# Designing a minibinder for an Acinetobacter lipoprotein

The target is a lipoprotein, or possibly one domain of it, from an unclassified Acinetobacter.

Target sequence: MKINIFIPVVMILSILGCQKETDNIYSTLEFNHVNKKILDYLNVLDSVYSAKEEKVKILCTSYPYLYRYEYIPALLKVVPDKYNKENLLNELDFTMQYYQDKLRIDCHHLIVNKAITS

Starting minibinder: EEEDESELEKNIKRLFEAYMRKLEKSGGSSSELEVAEKVYKRLKEKGFAGDFSMPKVLIYIRPIRVALEEEEQ

The predicted pose of the binder on its target:
């Protein structure tokens, strides 16, 4: 009689937690997948074994595209009240400057040269 | 290179969690970028082998931060 009251309360809390956990799991899995893609690009940029041509393509084209159009939306989906797009774009600019300096790549100059020579 | 990456991730996680506990105890707060800079500097002080960058540290921290926000909700 007295013990049965505790069992129903635990069951109710478990059900509510399970449903909320499932929704968070799907959003988190999507974000973690895109976060892994970002890390894979950064690992190529950091590696001494990667060709400079590959680094130029990643830094000047692939990475900023993935960050703007996949990473930012995925992150804002899971934590919309802790992040905003403008601050994340500033983070992208910081990362682009860091690697352009480190790798001695000028994405603006390379893009202009390609347009002229093609 | 694969073992270096796994060890880097483990050290980032441990340092991040330690700094977050310190902030909780003091009642302070710190931006994600500030925490990433502290973790990065600490790894450099310890002479951690392998190539890594501050942007990479920040991206490694992000899933940990997201998981913490989910528990708060």
């Amino acid at each position: 009689m007295k013990i049965n009251i505790f069992i129903p309360v635990v069951m109710i809390l478990s059900i509510l937690g399970c449903q909320k956990e499932t929704d968070n799991i799907y959003s988190t899995l999507e974000f973690n997948h895109v976060n892994k893609k970002i890390l894979d690009y950064l690992n190529v940029l950091d590696s001494v074994y990667s060709a400079k041509e590959e680094k130029v393509k990643i830094l000047c084209t692939s990475y900023p595209y993935l960050y703007r159009y996949e990473y930012i939306p995925a992150l804002l989906k899971v934590v919309p009240d802790k992040y905003n797009k403008e601050n994340l774009l500033n983070e992208l600019d910081f990362t682009m400057q860091y690697y352009q300096d480190k790798l001695r790549i000028d994405c603006h100059h390379l893009i202009v040269n390609k347009a002229i020579t093609s | 290179e694969e073992e270096d990456e796994s060890e880097l991730e483990k050290n980032i996680k441990r340092l991040f969690e330690a700094y977050m506990r310190k902030l909780e105890k003091s009642g302070g707060s710190s931006s994600e970028l500030e925490v990433a800079e502290k973790v990065y500097k600490r790894l450099k002080e310890k002479g951690f082998a392998g190539d890594f960058s501050m942007p990479k540290v920040l991206i490694y921290i992000r899933p940990i931060r997201v998981a913490l926000e989910e528990e708060e909700q």

All structures here are computed, and each outcome comes from assessing a predicted interface rather than from a measurement.

## 1. p.Glu5Asp

Q: What does p.Glu5Asp do in the binder's first helix?

A: It is predicted to be neutral. Both acidic side chains only graze target Asn43, so shortening this one probably costs little. The starting design remains the running best.

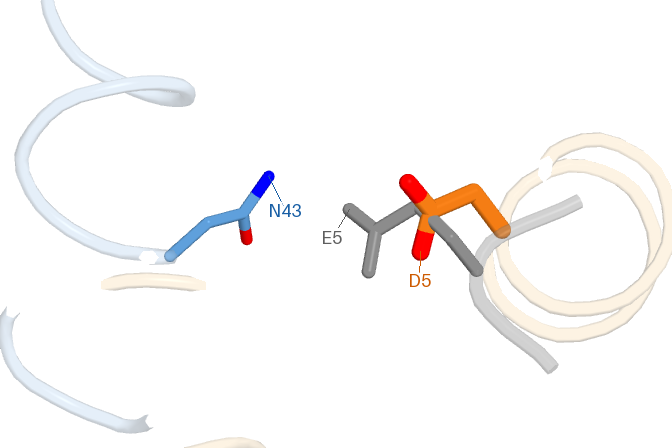
p.Glu5Asp beside target Asn43, with the old side chain gray, the new one orange and the target blue. Each close-up shows one of several predicted models, with close polar atoms joined by dashes; the description keeps to bonds found in a majority of the models.

## 2. p.Ile59Glu

Q: How does p.Ile59Glu fare, placing a charge in the binder's third helix?

A: Predicted affinity hardly moves, and isoleucine stays. Both residues lie against target Ile38, Leu39 and Leu42 and make a backbone hydrogen bond to Asn35. Glutamate adds hydrogen bonds to target Asn35 and Tyr71, but gives up packing against Tyr71 and approaches the negative Glu91. These effects may cancel.

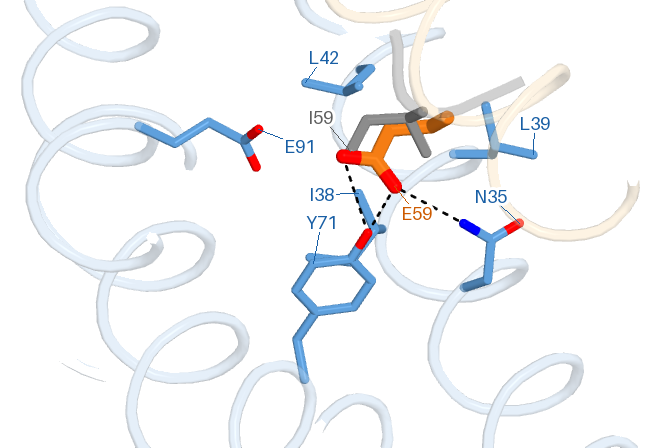
p.Ile59Glu among target Asn35, Ile38, Leu39, Leu42, Tyr71 and Glu91.

## 3. p.Lys56Asn

Q: What follows when p.Lys56Asn removes a charge from the same helix?

A: The calculation shows no real preference, so lysine stays. Asparagine preserves the hydrogen bond to target Asn43, suggesting that the charge is dispensable. Elsewhere, binder Arg62 loses its hydrogen bond to target Tyr83.

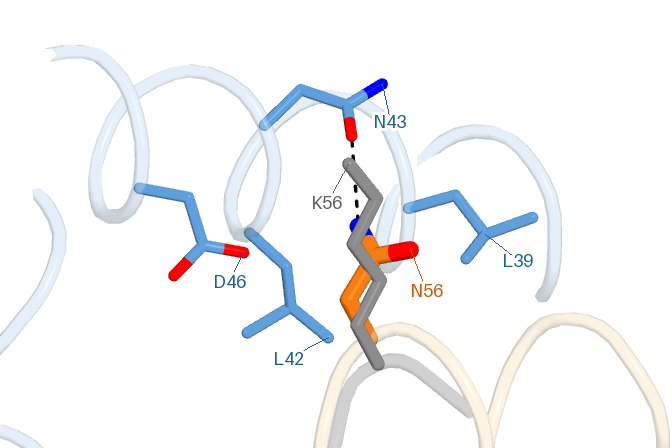
p.Lys56Asn near target Leu39, Leu42, Asn43 and Asp46.

## 4. p.Pro55Phe

Q: What about p.Pro55Phe, an aromatic replacement early in the third helix?

A: This variant is predicted to be neutral and is set aside. Phenylalanine keeps proline's contacts with target Thr95 and Tyr98 while trading Tyr99 for Phe94. Other contacts also shift: binder Lys56 gains a salt bridge to target Asp46, while binder Glu69 loses its bridge to target Lys82.

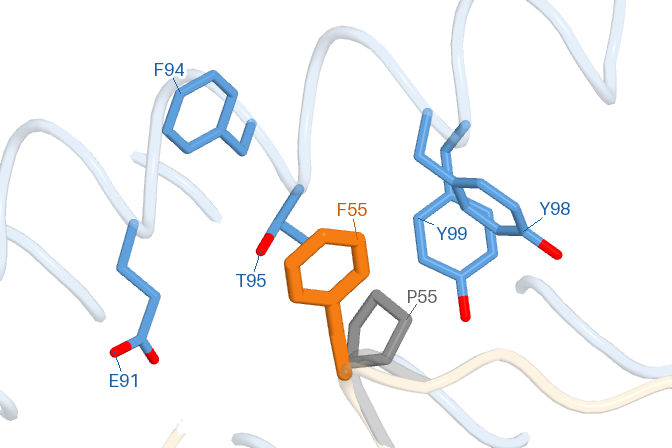
p.Pro55Phe with target Glu91, Phe94, Thr95, Tyr98 and Tyr99.

## 5. p.Arg62Asn

Q: How does p.Arg62Asn, midway along the third helix, affect the design?

A: It is predicted to improve binding and becomes the running best. Asparagine retains arginine's hydrogen bonds to target Tyr71 and Tyr83 and its packing against Leu75 and Tyr83, but loses the Phe31 contact and the Glu91 salt bridge.

Binder Glu32, Leu33 and Pro55 now settle against target Glu91, Phe94 and Leu42, respectively, although some contacts disappear, including binder Ile59's backbone hydrogen bond to target Asn35. A compact amide may satisfy the tyrosines while letting the surrounding surfaces fit more closely.

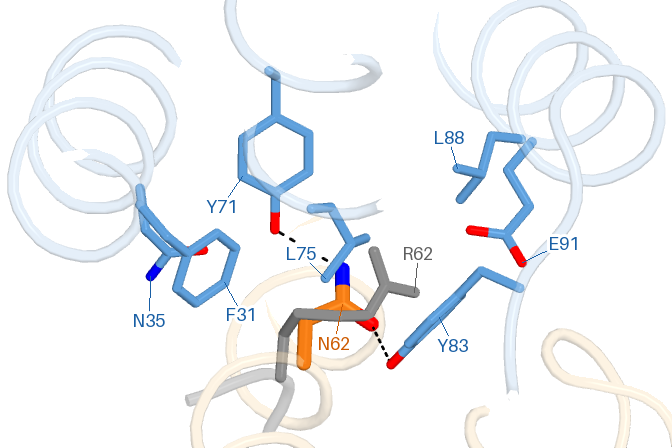
p.Arg62Asn among target Phe31, Asn35, Tyr71, Leu75, Tyr83, Leu88 and Glu91.

## 6. p.Arg65Phe

Q: What happens with p.Arg65Phe, a helical turn farther along?

A: Predicted affinity decreases, so arginine stays. Both side chains rest against target Lys82 and Tyr83, but phenylalanine cannot reproduce arginine's hydrogen bond to Tyr83. That loss may contribute, along with lost packing elsewhere, even though binder Glu32 gains a hydrogen bond to the same tyrosine.

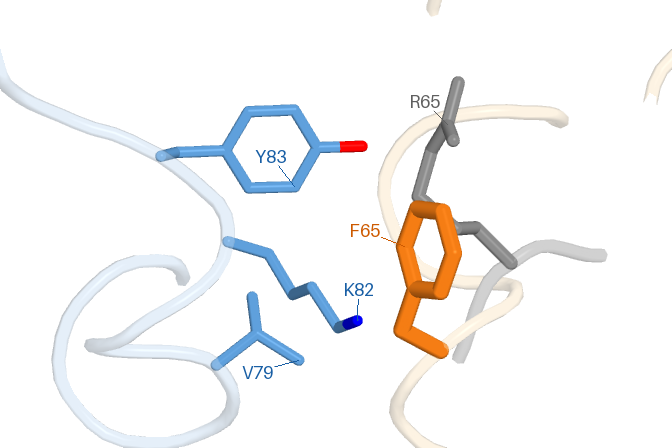
p.Arg65Phe beside target Val79, Lys82 and Tyr83.

## 7. p.Tyr60Leu

Q: What comes of p.Tyr60Leu, which removes a ring from the third helix?

A: The calculation favors it, and Leu60 joins Asn62 in the running best. Leucine touches target Leu39 as tyrosine does, while binder Pro55 and Lys56 lose contact with target Leu42. A smaller aliphatic group may suit this hydrophobic spot, but the contacts alone do not explain the gain.

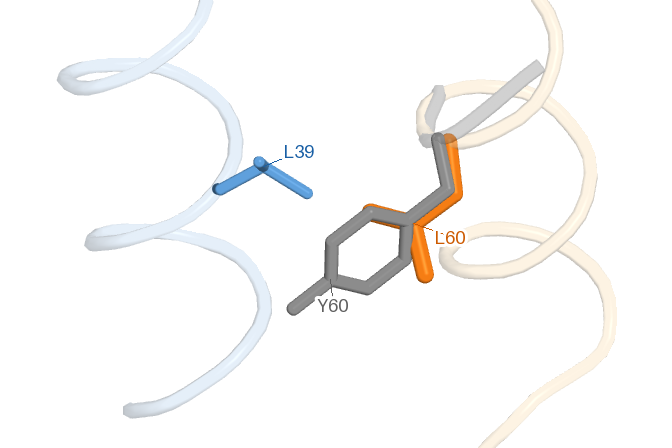
p.Tyr60Leu next to target Leu39.

## 8. p.Leu15Lys

Q: How does the design respond to p.Leu15Lys in its first helix?

A: Predicted affinity decreases sharply, and the variant is dropped. Neither residue makes lasting contact with the target, though binder Glu69 loses its packing against target Val79. Leucine may support the binder's own hydrophobic core, where a charge would be costly.

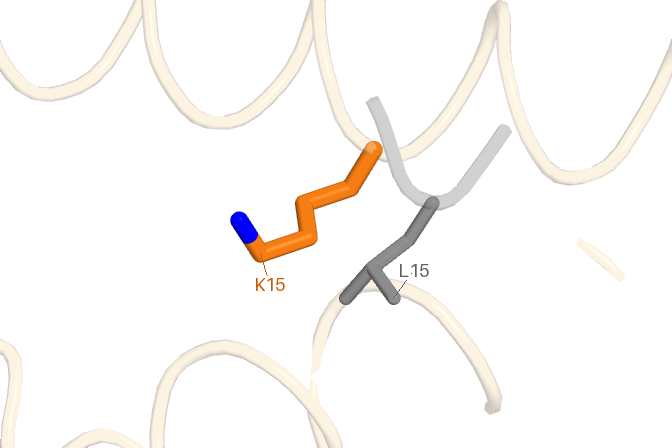
p.Leu15Lys, with no target residue near enough to show.

## 9. p.Arg65Phe

Q: What does p.Arg65Phe do now that the binder carries Leu60?

A: It is again predicted to impair binding and is discarded. The hydrogen bond to target Tyr83 disappears, as does binder Pro63's packing against target Asn35. Both losses occur in both backgrounds, suggesting that a nonpolar ring is an incomplete substitute for arginine here.

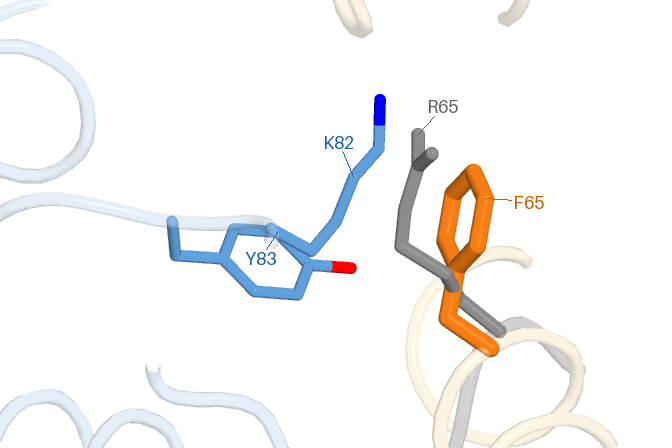
p.Arg65Phe with target Lys82 and Tyr83.

## 10. p.Pro63Thr

Q: What is the effect of p.Pro63Thr within the third helix?

A: Predicted binding is essentially unchanged, so proline stays. Proline sits against target Phe31 and Asn35, whereas threonine forms a hydrogen bond to Asn35. The polar interaction may compensate for the lost packing.

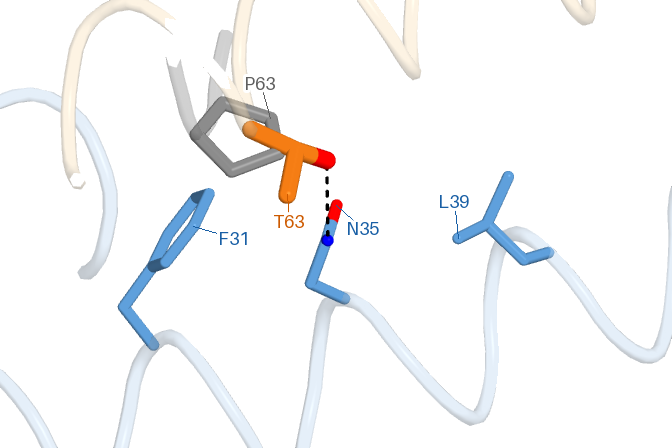
p.Pro63Thr near target Phe31, Asn35 and Leu39.

## 11. p.Glu3Phe

Q: How does p.Glu3Phe fare near the binder's amino terminus?

A: The replacement is predicted to be neutral and is not kept. Neither side chain engages the target consistently, so the added hydrophobic surface apparently finds no partner there.

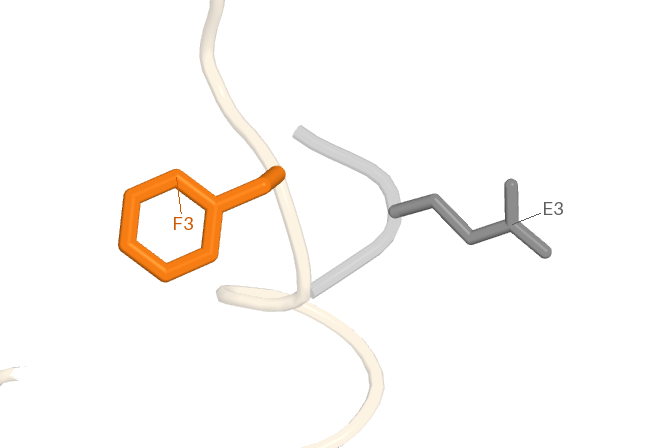
p.Glu3Phe, with the old binder overlaid on the new pose and no target residue close enough to draw.

## 12. p.Met54Pro

Q: What does p.Met54Pro do at the start of the third helix?

A: The calculation disfavors it, and methionine stays. Proline keeps the contact with target Phe94 and adds Tyr98, while binder Arg65 loses its packing against target Lys82. The local contacts do not explain the decline, though a rigid residue beside binder Pro55 might alter how the helix sits.

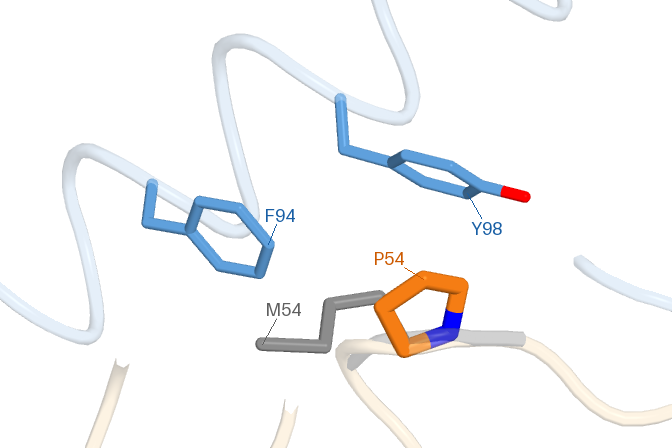
p.Met54Pro beside target Phe94 and Tyr98.

## 13. p.Glu70Leu

Q: And p.Glu70Leu, at that helix's other end?

A: Predicted affinity holds about level, leaving the running best unchanged. Glutamate's hydrogen bond to target Thr28 gives way to glancing contacts with Thr28 and Val78. That bond probably contributes little, perhaps because water competes for it.

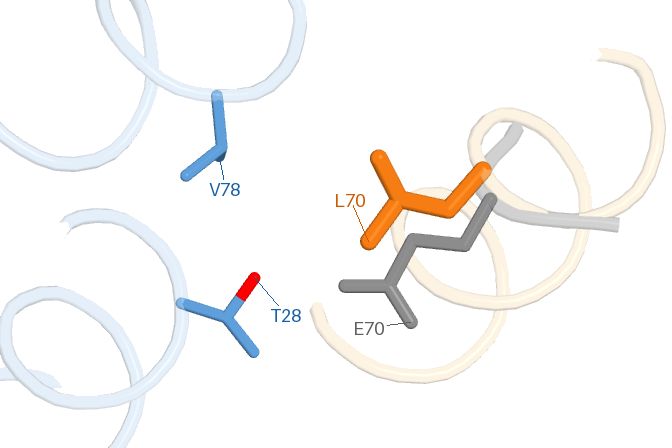
p.Glu70Leu near target Thr28 and Val78.

## 14. p.Leu33Phe

Q: What happens when p.Leu33Phe enlarges a side chain in the second helix?

A: The calculation treats it as roughly equivalent, so leucine stays. Leucine touches target Glu91 and Phe94, while phenylalanine retains only Phe94. Contact between the aromatic rings may offset the loss.

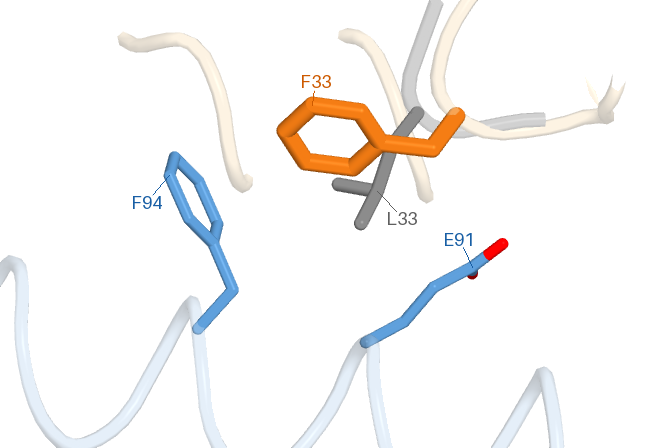
p.Leu33Phe with target Glu91 and Phe94.

## 15. p.Ser53Tyr

Q: How does p.Ser53Tyr fare in the loop before the third helix?

A: It is predicted to be strongly deleterious and is rejected. Serine forms hydrogen bonds to target Asp46 and Tyr99 and nestles against Tyr98. The variant cannot be placed reliably on the target, so its contacts are unknown. Tyrosine may simply be too large for serine's space.

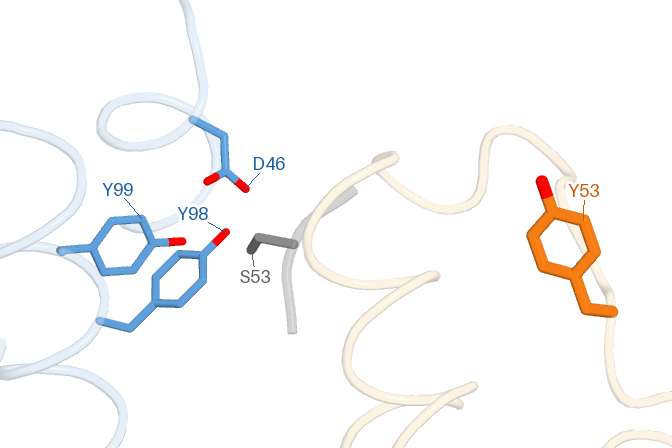
p.Ser53Tyr, overlaid on the earlier design's pose, with target Asp46, Tyr98 and Tyr99.

## 16. p.Leu33Met

Q: What does the more flexible side chain of p.Leu33Met bring to the second helix?

A: It is predicted to be neutral, and leucine is retained. Methionine preserves the contacts with target Glu91 and Phe94. Together with the phenylalanine variant, this suggests that the position accepts several hydrophobic shapes.

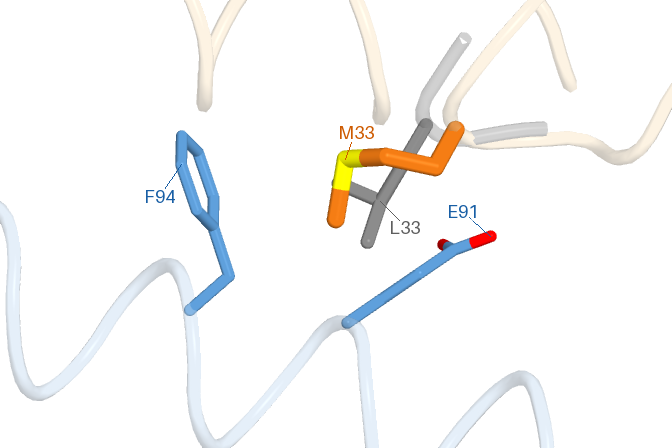
p.Leu33Met beside target Glu91 and Phe94.

## What this target wants from a binder

The overall best design carries p.Tyr60Leu and p.Arg62Asn, and is predicted to bind far better than the starting design.

Final sequence: EEEDESELEKNIKRLFEAYMRKLEKSGGSSSELEVAEKVYKRLKEKGFAGDFSMPKVLILINPIRVALEEEEQ

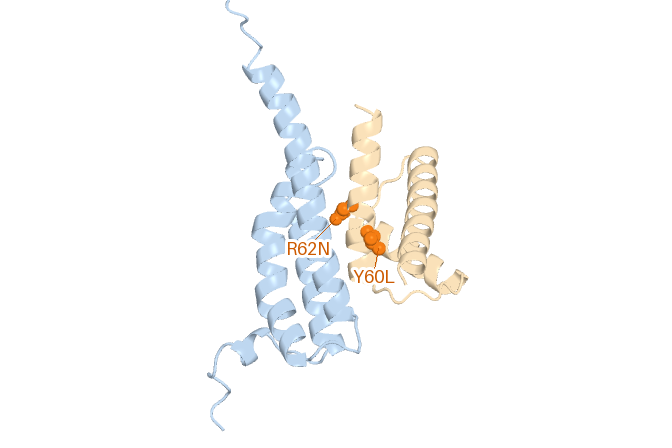
The final complex, with the target pale blue, the binder pale orange and the side chains from p.Tyr60Leu and p.Arg62Asn as orange spheres.

The final interface is confidently modelled and rests mostly on the binder's third helix. The predictions favor a compact hydrogen-bonding residue at binder position 62, facing target Tyr71 and Tyr83, and leucine over tyrosine at position 60, facing target Leu39. They also favor keeping the binder's small, polar Ser53, flexible Met54 and hydrogen-bond donor Arg65.

Hydrophobic packing supplies much of the rest. Binder Leu33, Met54 and Pro55 gather around target Phe94; binder Ile59 meets target Ile38, Leu39 and Leu42; and binder Pro63 and Val66 cover target Phe31. Binder positions 33, 55, 56, 59, 63 and 70 tolerate the replacements tried, without predicted gain.

The predictions argue against a bulky ring at binder position 53, proline at 54, phenylalanine at 65 and lysine at 15, even though that last position has no lasting contact with the target.